Our starting design is a helical minibinder of 64 residues. It lays its second helix across the strands and a helix of the target, a thioesterase domain-containing protein from Clostridia, with its third helix touching at the margins.

Target sequence: MKKKGVLPLLNPTFKECSFEKKELTLAFKVMDWELNPEGGLHGGMIVSGFDITFGLLCHYFSQPNMVCTVNLSTTFIQPVLPSDTVEYHARIISQGKNVVAMTGEAQLKRGNILAATASTTFMILNKILEIPNKNDSLVKI

Starting design: MTDDEAAEFLAQLDDASDQGEFKLLIDFLIRILAEPDDDSDARISELLTEARRRRLRRYRRRHR

Structure prediction before any mutation:
């Protein structure tokens, strides 16, 4: 059975990133199946866009450790319409030994329209992503 | 993903700055996870392991 996740269904594209600022921006084009009955982007889809963007950002800066979402709080500000592209801007604001705090904004590509904001906390797990290695492993970072 | 594509990706990572590596890994993850490929998890795991080994070797050369 093929492994499918939320990422292929939402089809994000890379927009920009900054290693120095610990920032990532992904763009998600609104698809018809994501709309609520009133014709706007379902709020749950906005939450998913944030979680994907935060997840990739947090994972990169927490390698090789696994991470998981502890909380994600989203405030919906403006409706997102069909044919919109939503840009999710994410930034690490604090990275501790076990916890990463991040903030983000969802902005519409058609202007300076702020559609939503979010804040989140991820946990850095002591469990390391173990990738099978046919040769002896070097010292892991 | 083909063996040639994997080799090119690793070569790009070998030459990348921290900013370049960040971009390449995010770009790679988005592309690979969006593809309908039956064996992508195992290949991704092997590729990420090799990428990590190469980063460790570069660190050792600079700080020997």
């Amino acid at each position: 059975m093929k492994k499918k996740g939320v990422l292929p269904l939402l089809n994000p594209t890379f927009k920009e990133c900054s290693f120095e600022k610990k920032e990532l921006t992904l763009a998600f084009k609104v698809m018809d199946w994501e709309l609520n009955p009133e014709g706007g982007l379902h709020g749950g889809m906005i939450v998913s866009g944030f979680d994907i963007t935060f997840g990739l950002l947090c994972h990169y800066f927490s390698q090789p450790n696994m991470v998981c979402t502890v909380n994600l709080s989203t405030t919906f500000i403006q409706p997102v319409l069909p044919s919109d592209t939503v840009e999710y801007h994410a930034r690490i604001i604090s990275q501790g030994k076990n916890v990463v705090a991040m903030t983000g904004e969802a902005q519409l590509k058609r202007g300076n329209i702020l559609a939503a904001t979010a804040s989140t906390t991820f946990m850095i797990l002591n469990k390391i992503l173990e990738i099978p290695n046919k040769n002896d492993s070097l010292v892991k970072i | 993903m083909t063996d040639d594509e994997a080799a090119e990706f690793l070569a790009q990572l070998d030459d990348a700055s921290d900013q370049g590596e960040f971009k390449l890994l995010i770009d790679f993850l988005i592309r690979i996870l969006a593809e309908p490929d039956d064996d992508s998890d195992a290949r991704i795991s092997e590729l990420l392991t090799e990428a990590r080994r190469r980063r460790l070797r570069r660190y050792r050369r600079r700080h020997r």

The structures and binding outcomes we discuss are all predictions, with no affinity measurements behind them. We compare each variant with the working design, the best one so far.

We begin with Phe22→Ser/Lys23→Ala/Leu48→Asn. The binder's Phe22 nestles among target residues including Phe19, Tyr60 and Phe61, Lys23 lies against target Phe14, and Leu48 has no regular partner. When these substitutions are introduced, the predicted complex is far weaker. No reliable placement emerges, so we cannot read new contacts. Removing the aromatic ring is the likeliest cause, though it is not tested alone.

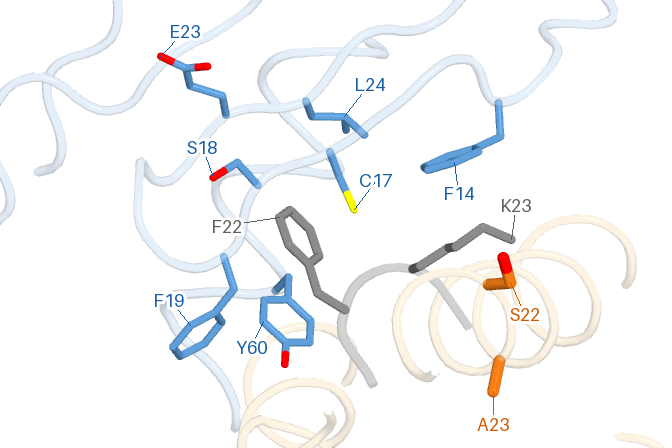
Phe22→Ser and Lys23→Ala are overlaid on the earlier design's pose near target Phe14, Phe19 and Tyr60, with old side chains gray, new ones orange and target residues blue. These views use one predicted model apiece and draw its polar contacts as dashes; only those that persist from model to model count as bonds in the text.

In Leu25→Met/Asp27→Leu, the original leucine rests on target Tyr60 and the aspartate on target Phe14. Of the working design and this variant, the better predicted binder is the variant. Both partners are retained, although binder Ile30 loses target Pro12 and binder Asp41 loses its salt bridge to target Lys3. Leucine plausibly suits a phenyl ring better than a carboxylate does, but methionine may contribute too. We carry both forward.

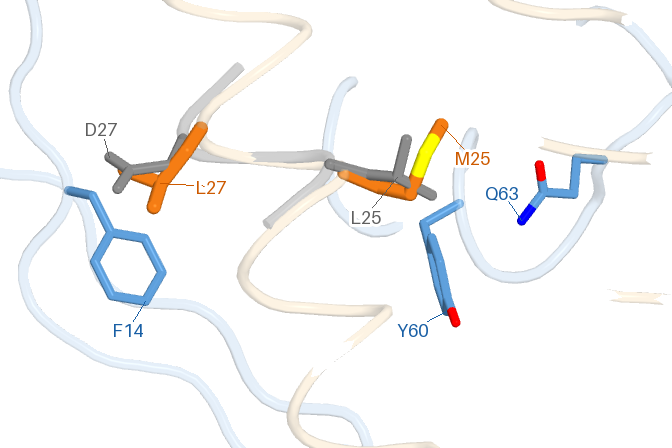
Leu25→Met and Asp27→Leu are shown with target Tyr60 and Phe14.

Next comes Lys23→Ile/Arg52→Gln, replacing side chains that touch target Phe14 and Pro64, respectively. In this binder, the pair reduces predicted binding. Isoleucine still meets Phe14, but glutamine only grazes target Gln63, and several contacts elsewhere lapse. The shorter glutamine may lack the reach to cover the proline.

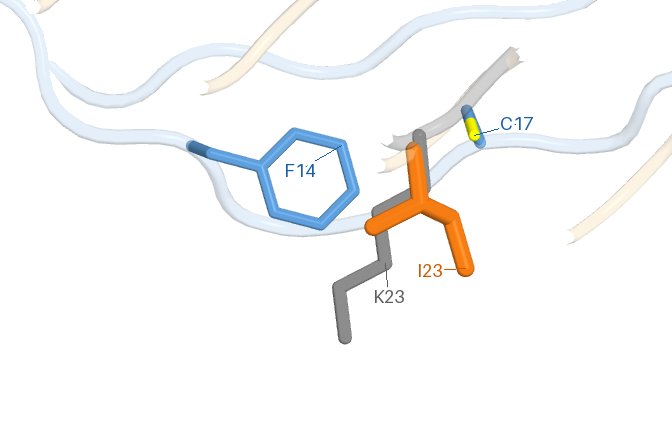
Lys23→Ile is shown beside target Phe14 and Cys17.

Consider Glu21→Asp/Ala34→Asn/Glu46→Ala. Glu21 hydrogen-bonds to target Tyr60, Ala34 brushes target Leu7 and Pro8, and Glu46 skims target Ile131. With these substitutions, the modelled complex is tighter. The binder resettles, and Asn34 hydrogen-bonds to target Asn11 and the backbone of Pro12. Asp21 keeps its bond to Tyr60 and also leans against it, while Ala46 has no lasting contact. The binder's Phe22 backbone and Arg55 gain hydrogen bonds to target Tyr60 and Gln63, respectively. This added polar pairing probably explains the gain, and all three substitutions stay.

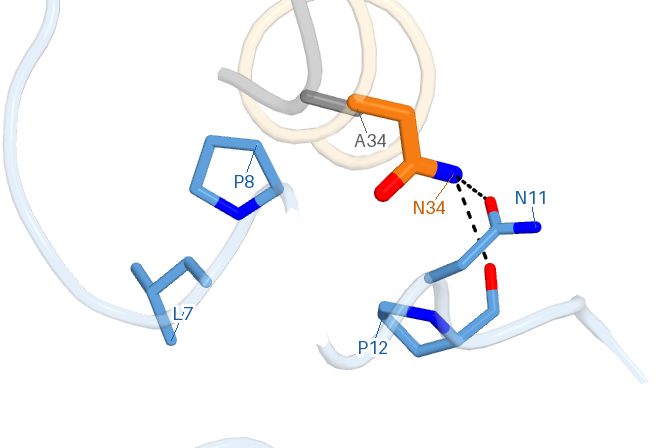
Ala34→Asn is shown with target Leu7, Pro8, Asn11 and Pro12.

In Ile30→Val/Thr49→Arg, the isoleucine sits against target Phe14, while the threonine by now has no consistent partner. Between the working design and this variant, the prediction favors the variant. Val30 only brushes target Pro12, Thr13, Leu26 and Leu56, and Arg49 just reaches target Asp136. The binder moves, bringing its Lys23 against target Cys17. A smaller side chain may let the helix settle, and arginine may attract the aspartate, but such light contacts explain little. This becomes the working design.

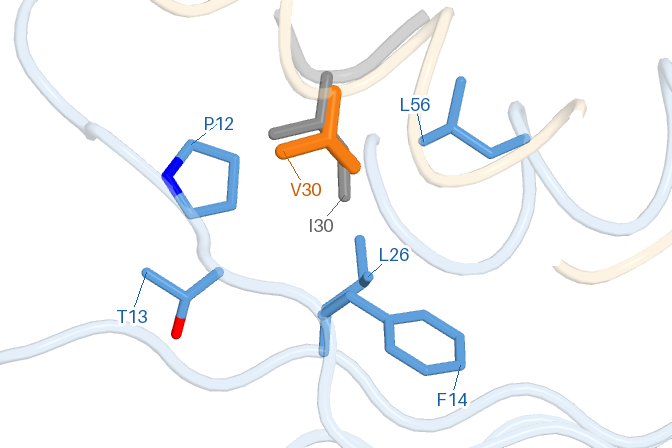
Ile30→Val is shown among target Pro12, Thr13, Phe14, Leu26 and Leu56.

Now take Gln19→Ala/Leu29→Glu/Leu47→Val. Gln19 hydrogen-bonds to the backbone of target Cys17 and Phe19, Leu29 contacts target Leu56 and Ile141, and Leu47 makes no regular contact. Together, they sharply reduce predicted binding. Ala19 hardly reaches Phe19, Glu29 keeps only Leu56, and Val47 remains unengaged. The binder shifts, and its Asn34 loses the bond to target Asn11. Both the missing amide and a charge placed against a hydrophobic patch could be costly.

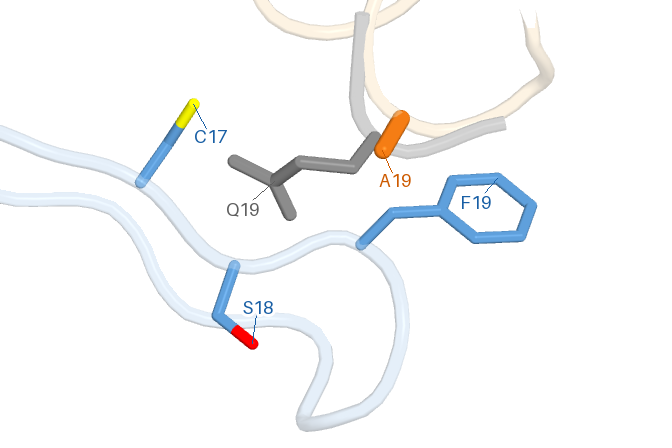
Gln19→Ala is shown beside target Cys17, Ser18 and Phe19.

Asp15→Asn/Gln19→Ala changes a loop aspartate with no steady partner along with that backbone-binding glutamine. When these are introduced, the computed complex is much weaker. Asn15 finds no partner either, Ala19 skims target Phe19 and Glu20, and the displaced binder again loses its bond to target Asn11. Suspicion falls on position 19, since a methyl group cannot supply hydrogen bonds.

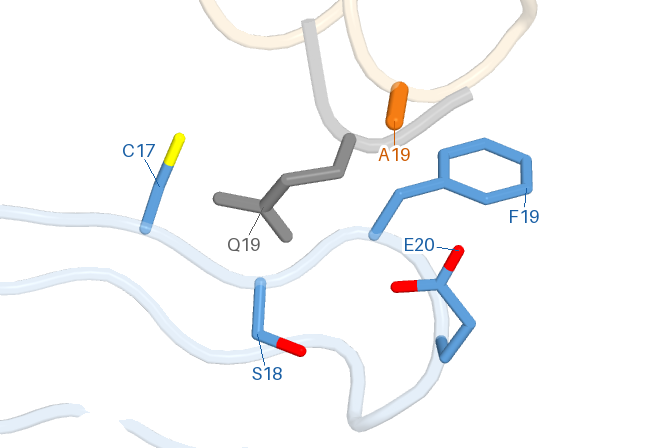
Gln19→Ala is shown with target residues Cys17 through Glu20.

In Gln19→Ala/Lys23→Arg/Leu29→Glu, the same glutamine and leucine are replaced together with the lysine lying on target Phe14 and Cys17. Of the two designs, the better predicted binder is the working design, by a wide margin. Arginine preserves both of lysine's contacts, whereas Ala19 loses the backbone bonds and Glu29 loses target Ile141. Those losses seem the likelier explanation.

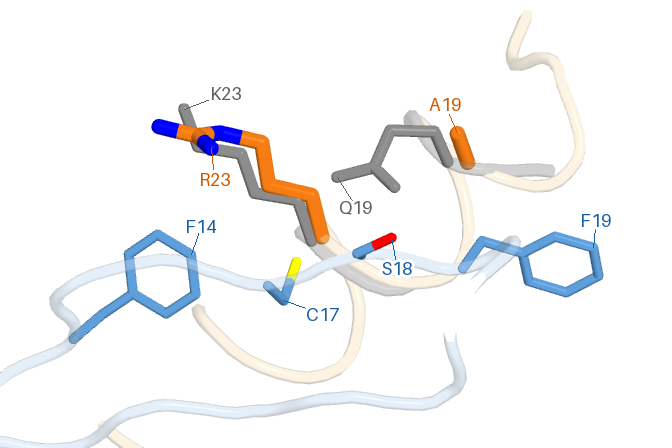
Lys23→Arg and Gln19→Ala are shown with target Phe14, Cys17, Ser18 and Phe19.

Gln19→Ala/Leu47→Val pairs the glutamine at the target backbone with the leucine outside the interface. In this binder, they greatly reduce predicted binding. Ala19 offers only a glancing touch, Val47 has no partner, and the binder shifts, taking its Pro36 off target Pro8. So a large drop can occur with Leu29 intact, consistent with a need for the glutamine's hydrogen bonds.

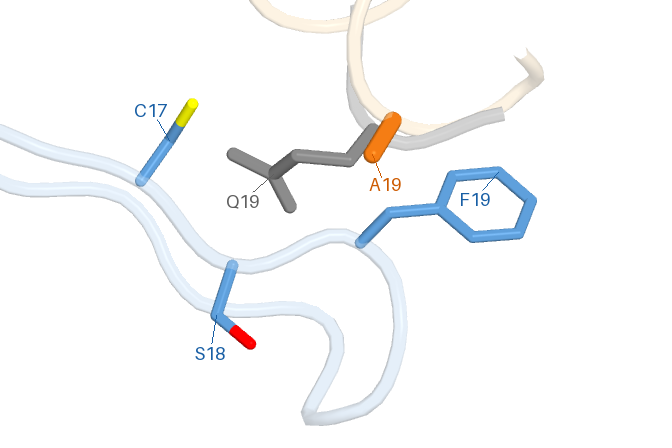
Gln19→Ala is shown near target Cys17, Ser18 and Phe19.

We turn to the third helix with Asp41→Asn/Arg52→Lys. In the working design, Asp41 forms a salt bridge with target Lys4, and Arg52 rests on target Pro64. With this pair, the predicted complex is far weaker. Neither replacement holds a steady contact. Asparagine lacks the charge for a salt bridge, and lysine lacks arginine's flat guanidinium group, so either change could be responsible.

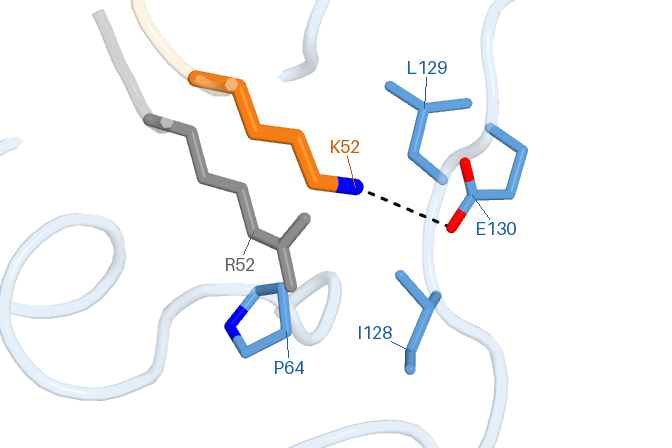
Arg52→Lys is shown with target Pro64, Ile128, Leu129 and Glu130.

Leu47→Val/Leu56→Ala alters two binder leucines, neither in regular contact with the target. Of the working design and this variant, the working design is expected to bind far better. The replacements also stay out of contact, and binder Pro36 leaves target Pro8. The interface does not explain so large a drop, but the leucines may support the binder's own fold. That also cautions us against blaming Gln19→Ala alone where it accompanies Leu47→Val.

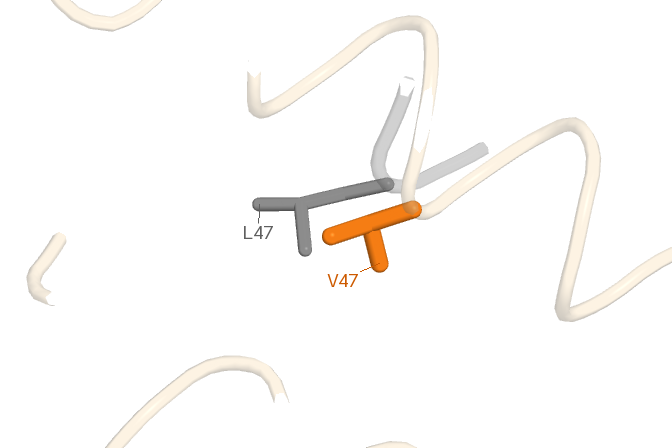
Leu47→Val is shown, with no target residue near enough to draw.

Gln19→Ala/Leu29→Glu replaces just the glutamine bonded to the target backbone and the leucine against target Leu56 and Ile141. Here the pair strongly reduces modelled binding. The backbone bonds and the Ile141 contact disappear, and the binder moves, losing its bond to target Asn11. These two substitutions thus suffice without changes at 23 or 47, although we cannot divide the cost between them.

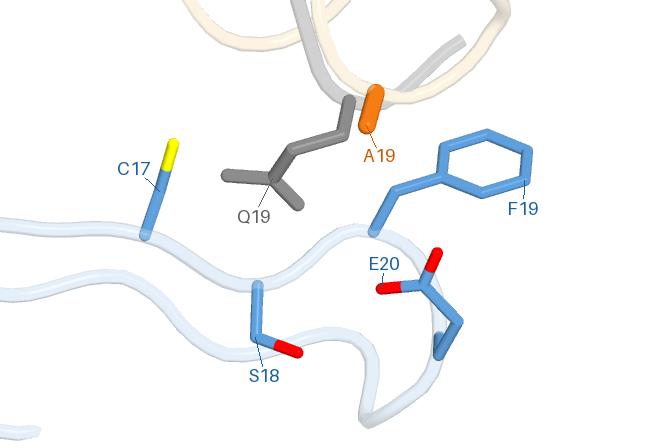
Gln19→Ala is shown alongside target Cys17, Ser18, Phe19 and Glu20.

In Leu33→Phe/Arg55→Lys, the leucine touches target Leu7 and Leu56, and the arginine hydrogen-bonds to target Gln63. When both are changed, the predicted complex is weaker. The binder repositions, with Phe33 keeping Leu7 and trading Leu56 for target Pro12 and Ile52. Lys55 merely brushes target Tyr60 and Gln63. The ring's bulk may displace the helix, or the lost hydrogen bond may outweigh the new packing.

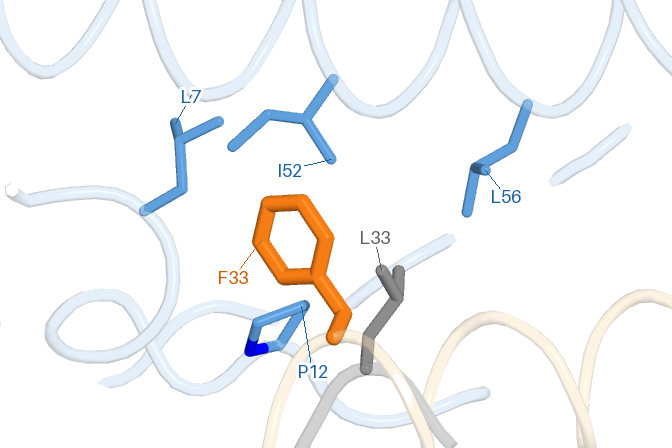
Leu33→Phe is shown among target Leu7, Pro12, Ile52 and Leu56.

Lys23→Val/Ile26→Thr replaces the lysine on target Phe14 and Cys17 and the isoleucine on target Phe14, Leu24 and Leu56. Of the working design and this variant, neither is clearly the better predicted binder. Val23 keeps both partners, while Thr26 keeps only Phe14, and some contacts elsewhere fade. Both sites may tolerate a small branched side chain, or the effects may offset each other. We keep the working design.

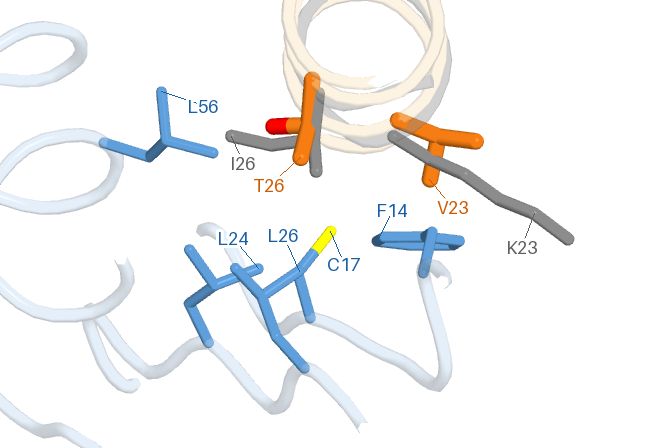
Ile26→Thr and Lys23→Val are shown with target Phe14, Cys17, Leu24 and Leu56.

With Asp21→Ser/Leu29→Ile, we change the aspartate bonded to target Tyr60 and the leucine spanning target Leu56 and Ile141. In this binder, they reduce predicted binding substantially. Serine scarcely reaches Tyr60, isoleucine holds only Leu56, and the shifted binder loses its bond to target Asn11. Serine is probably too short for the tyrosine, and isoleucine's branching may fit poorly despite being hydrophobic.

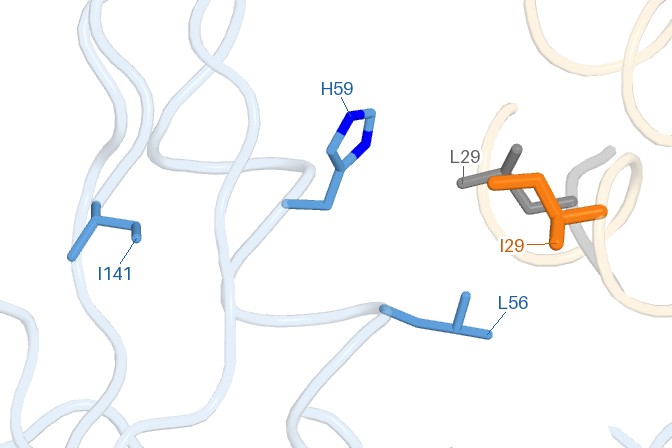
Leu29→Ile is shown with target Leu56, His59 and Ile141.

Leu29→Phe/Arg55→Val changes that same leucine and the arginine bonded to target Gln63. With these in place, the computed complex is much weaker. Phe29 keeps both of leucine's partners and adds target His59, but Val55 only skims target Ile131, and binder Pro36 leaves target Pro8 as the binder moves. The ring may crowd the site, and valine cannot replace the hydrogen bond.

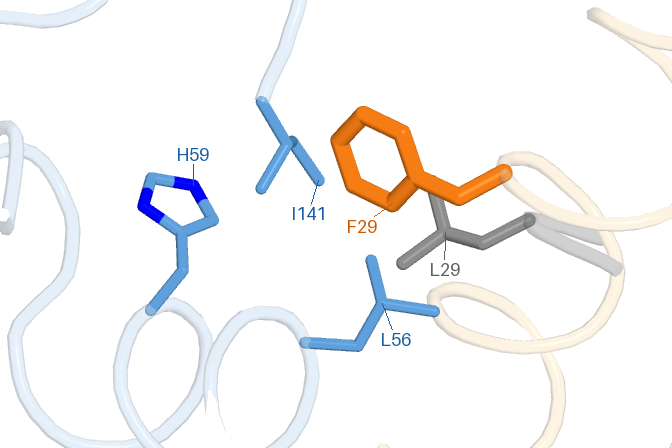
Leu29→Phe is shown beside target Leu56, His59 and Ile141.

In Lys23→Glu/Arg52→Met, the lysine contacts target Phe14 and Cys17, and the arginine contacts target Pro64. Of the two designs, the working design is the better predicted binder. Glu23 retains only Cys17, and Met52 lightly touches target Gln63 and Pro64. Glutamate may cover the phenyl ring poorly, and methionine, like glutamine and lysine, does not reproduce arginine's contact with the proline.

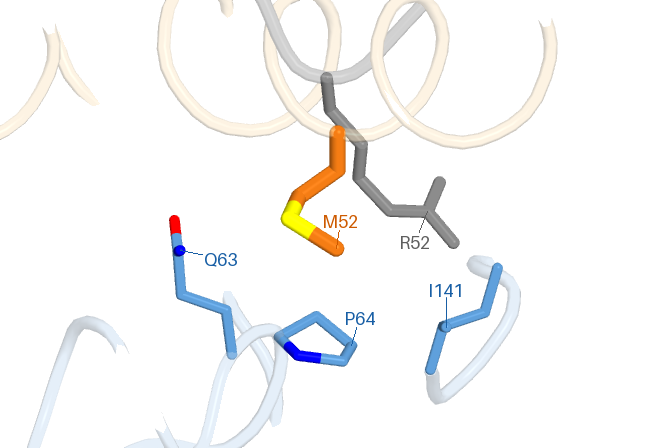
Arg52→Met is shown with target Gln63, Pro64 and Ile141.

Phe22→Val/Leu27→Lys replaces the ring set among target Phe19, Tyr60 and Phe61 and the leucine on target Phe14. These substitutions greatly reduce predicted binding. The binder shifts, Val22 retains only target Cys17, and Lys27 has no lasting partner. Valine is probably too small to fill the aromatic site, while lysine gives up the hydrophobic contact with Phe14.

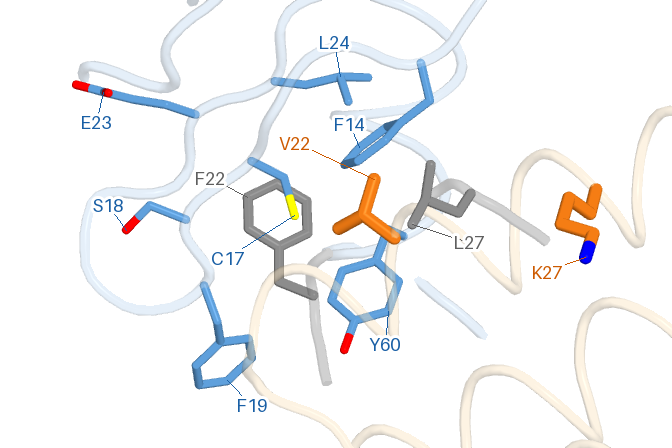
Phe22→Val and Leu27→Lys are shown with target Phe14, Cys17, Phe19 and Tyr60.

The best design overall therefore carries Glu21→Asp/Leu25→Met/Asp27→Leu/Ile30→Val/Ala34→Asn/Glu46→Ala/Thr49→Arg. It is predicted to bind far better than the starting design, with a confidently modelled interface.

Final design: MTDDEAAEFLAQLDDASDQGDFKLMILFLVRILNEPDDDSDARISALLREARRRRLRRYRRRHR

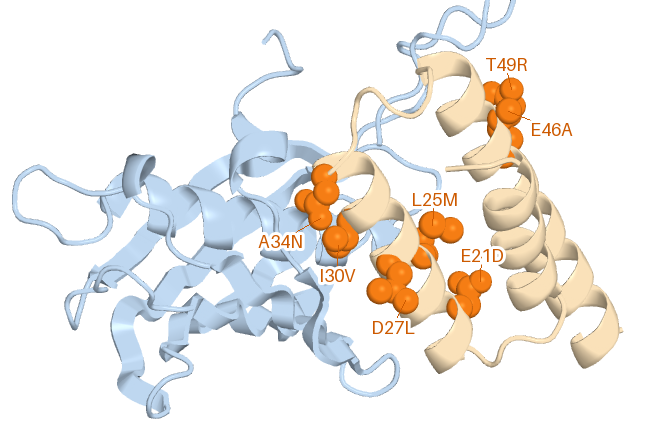
The final complex is shown with the target pale blue, the binder pale orange and side chains that differ from the start as orange spheres.

So what does this target want? Because substitutions come in groups, our assignments are inferences. The predictions favor a hydrophobic face on the binder's second helix, with a large aromatic at 22 among target Phe19, Tyr60 and Phe61, methionine at 25 on Tyr60, leucine at 27 on Phe14, and leucines at 29 and 33 against target Leu56. Positions 23 and 26 appear to allow some variation, and valine serves at 30.

Around that face, they favor polar side chains that reach specific partners: Gln19 for the target backbone at Cys17 and Phe19, Asp21 for target Tyr60, and Asn34 for target Asn11 and Pro12. On the third helix, they favor Asp41 opposite target Lys4, and arginines at 52 and 55 for target Pro64 and Gln63.

The predictions argue against shrinking Phe22 or Gln19, putting charge at 27 or 29, reshaping Leu29, or assuming that lysine can stand in for arginine. They also favor keeping the binder's Leu47 and Leu56, which may matter even without touching the target.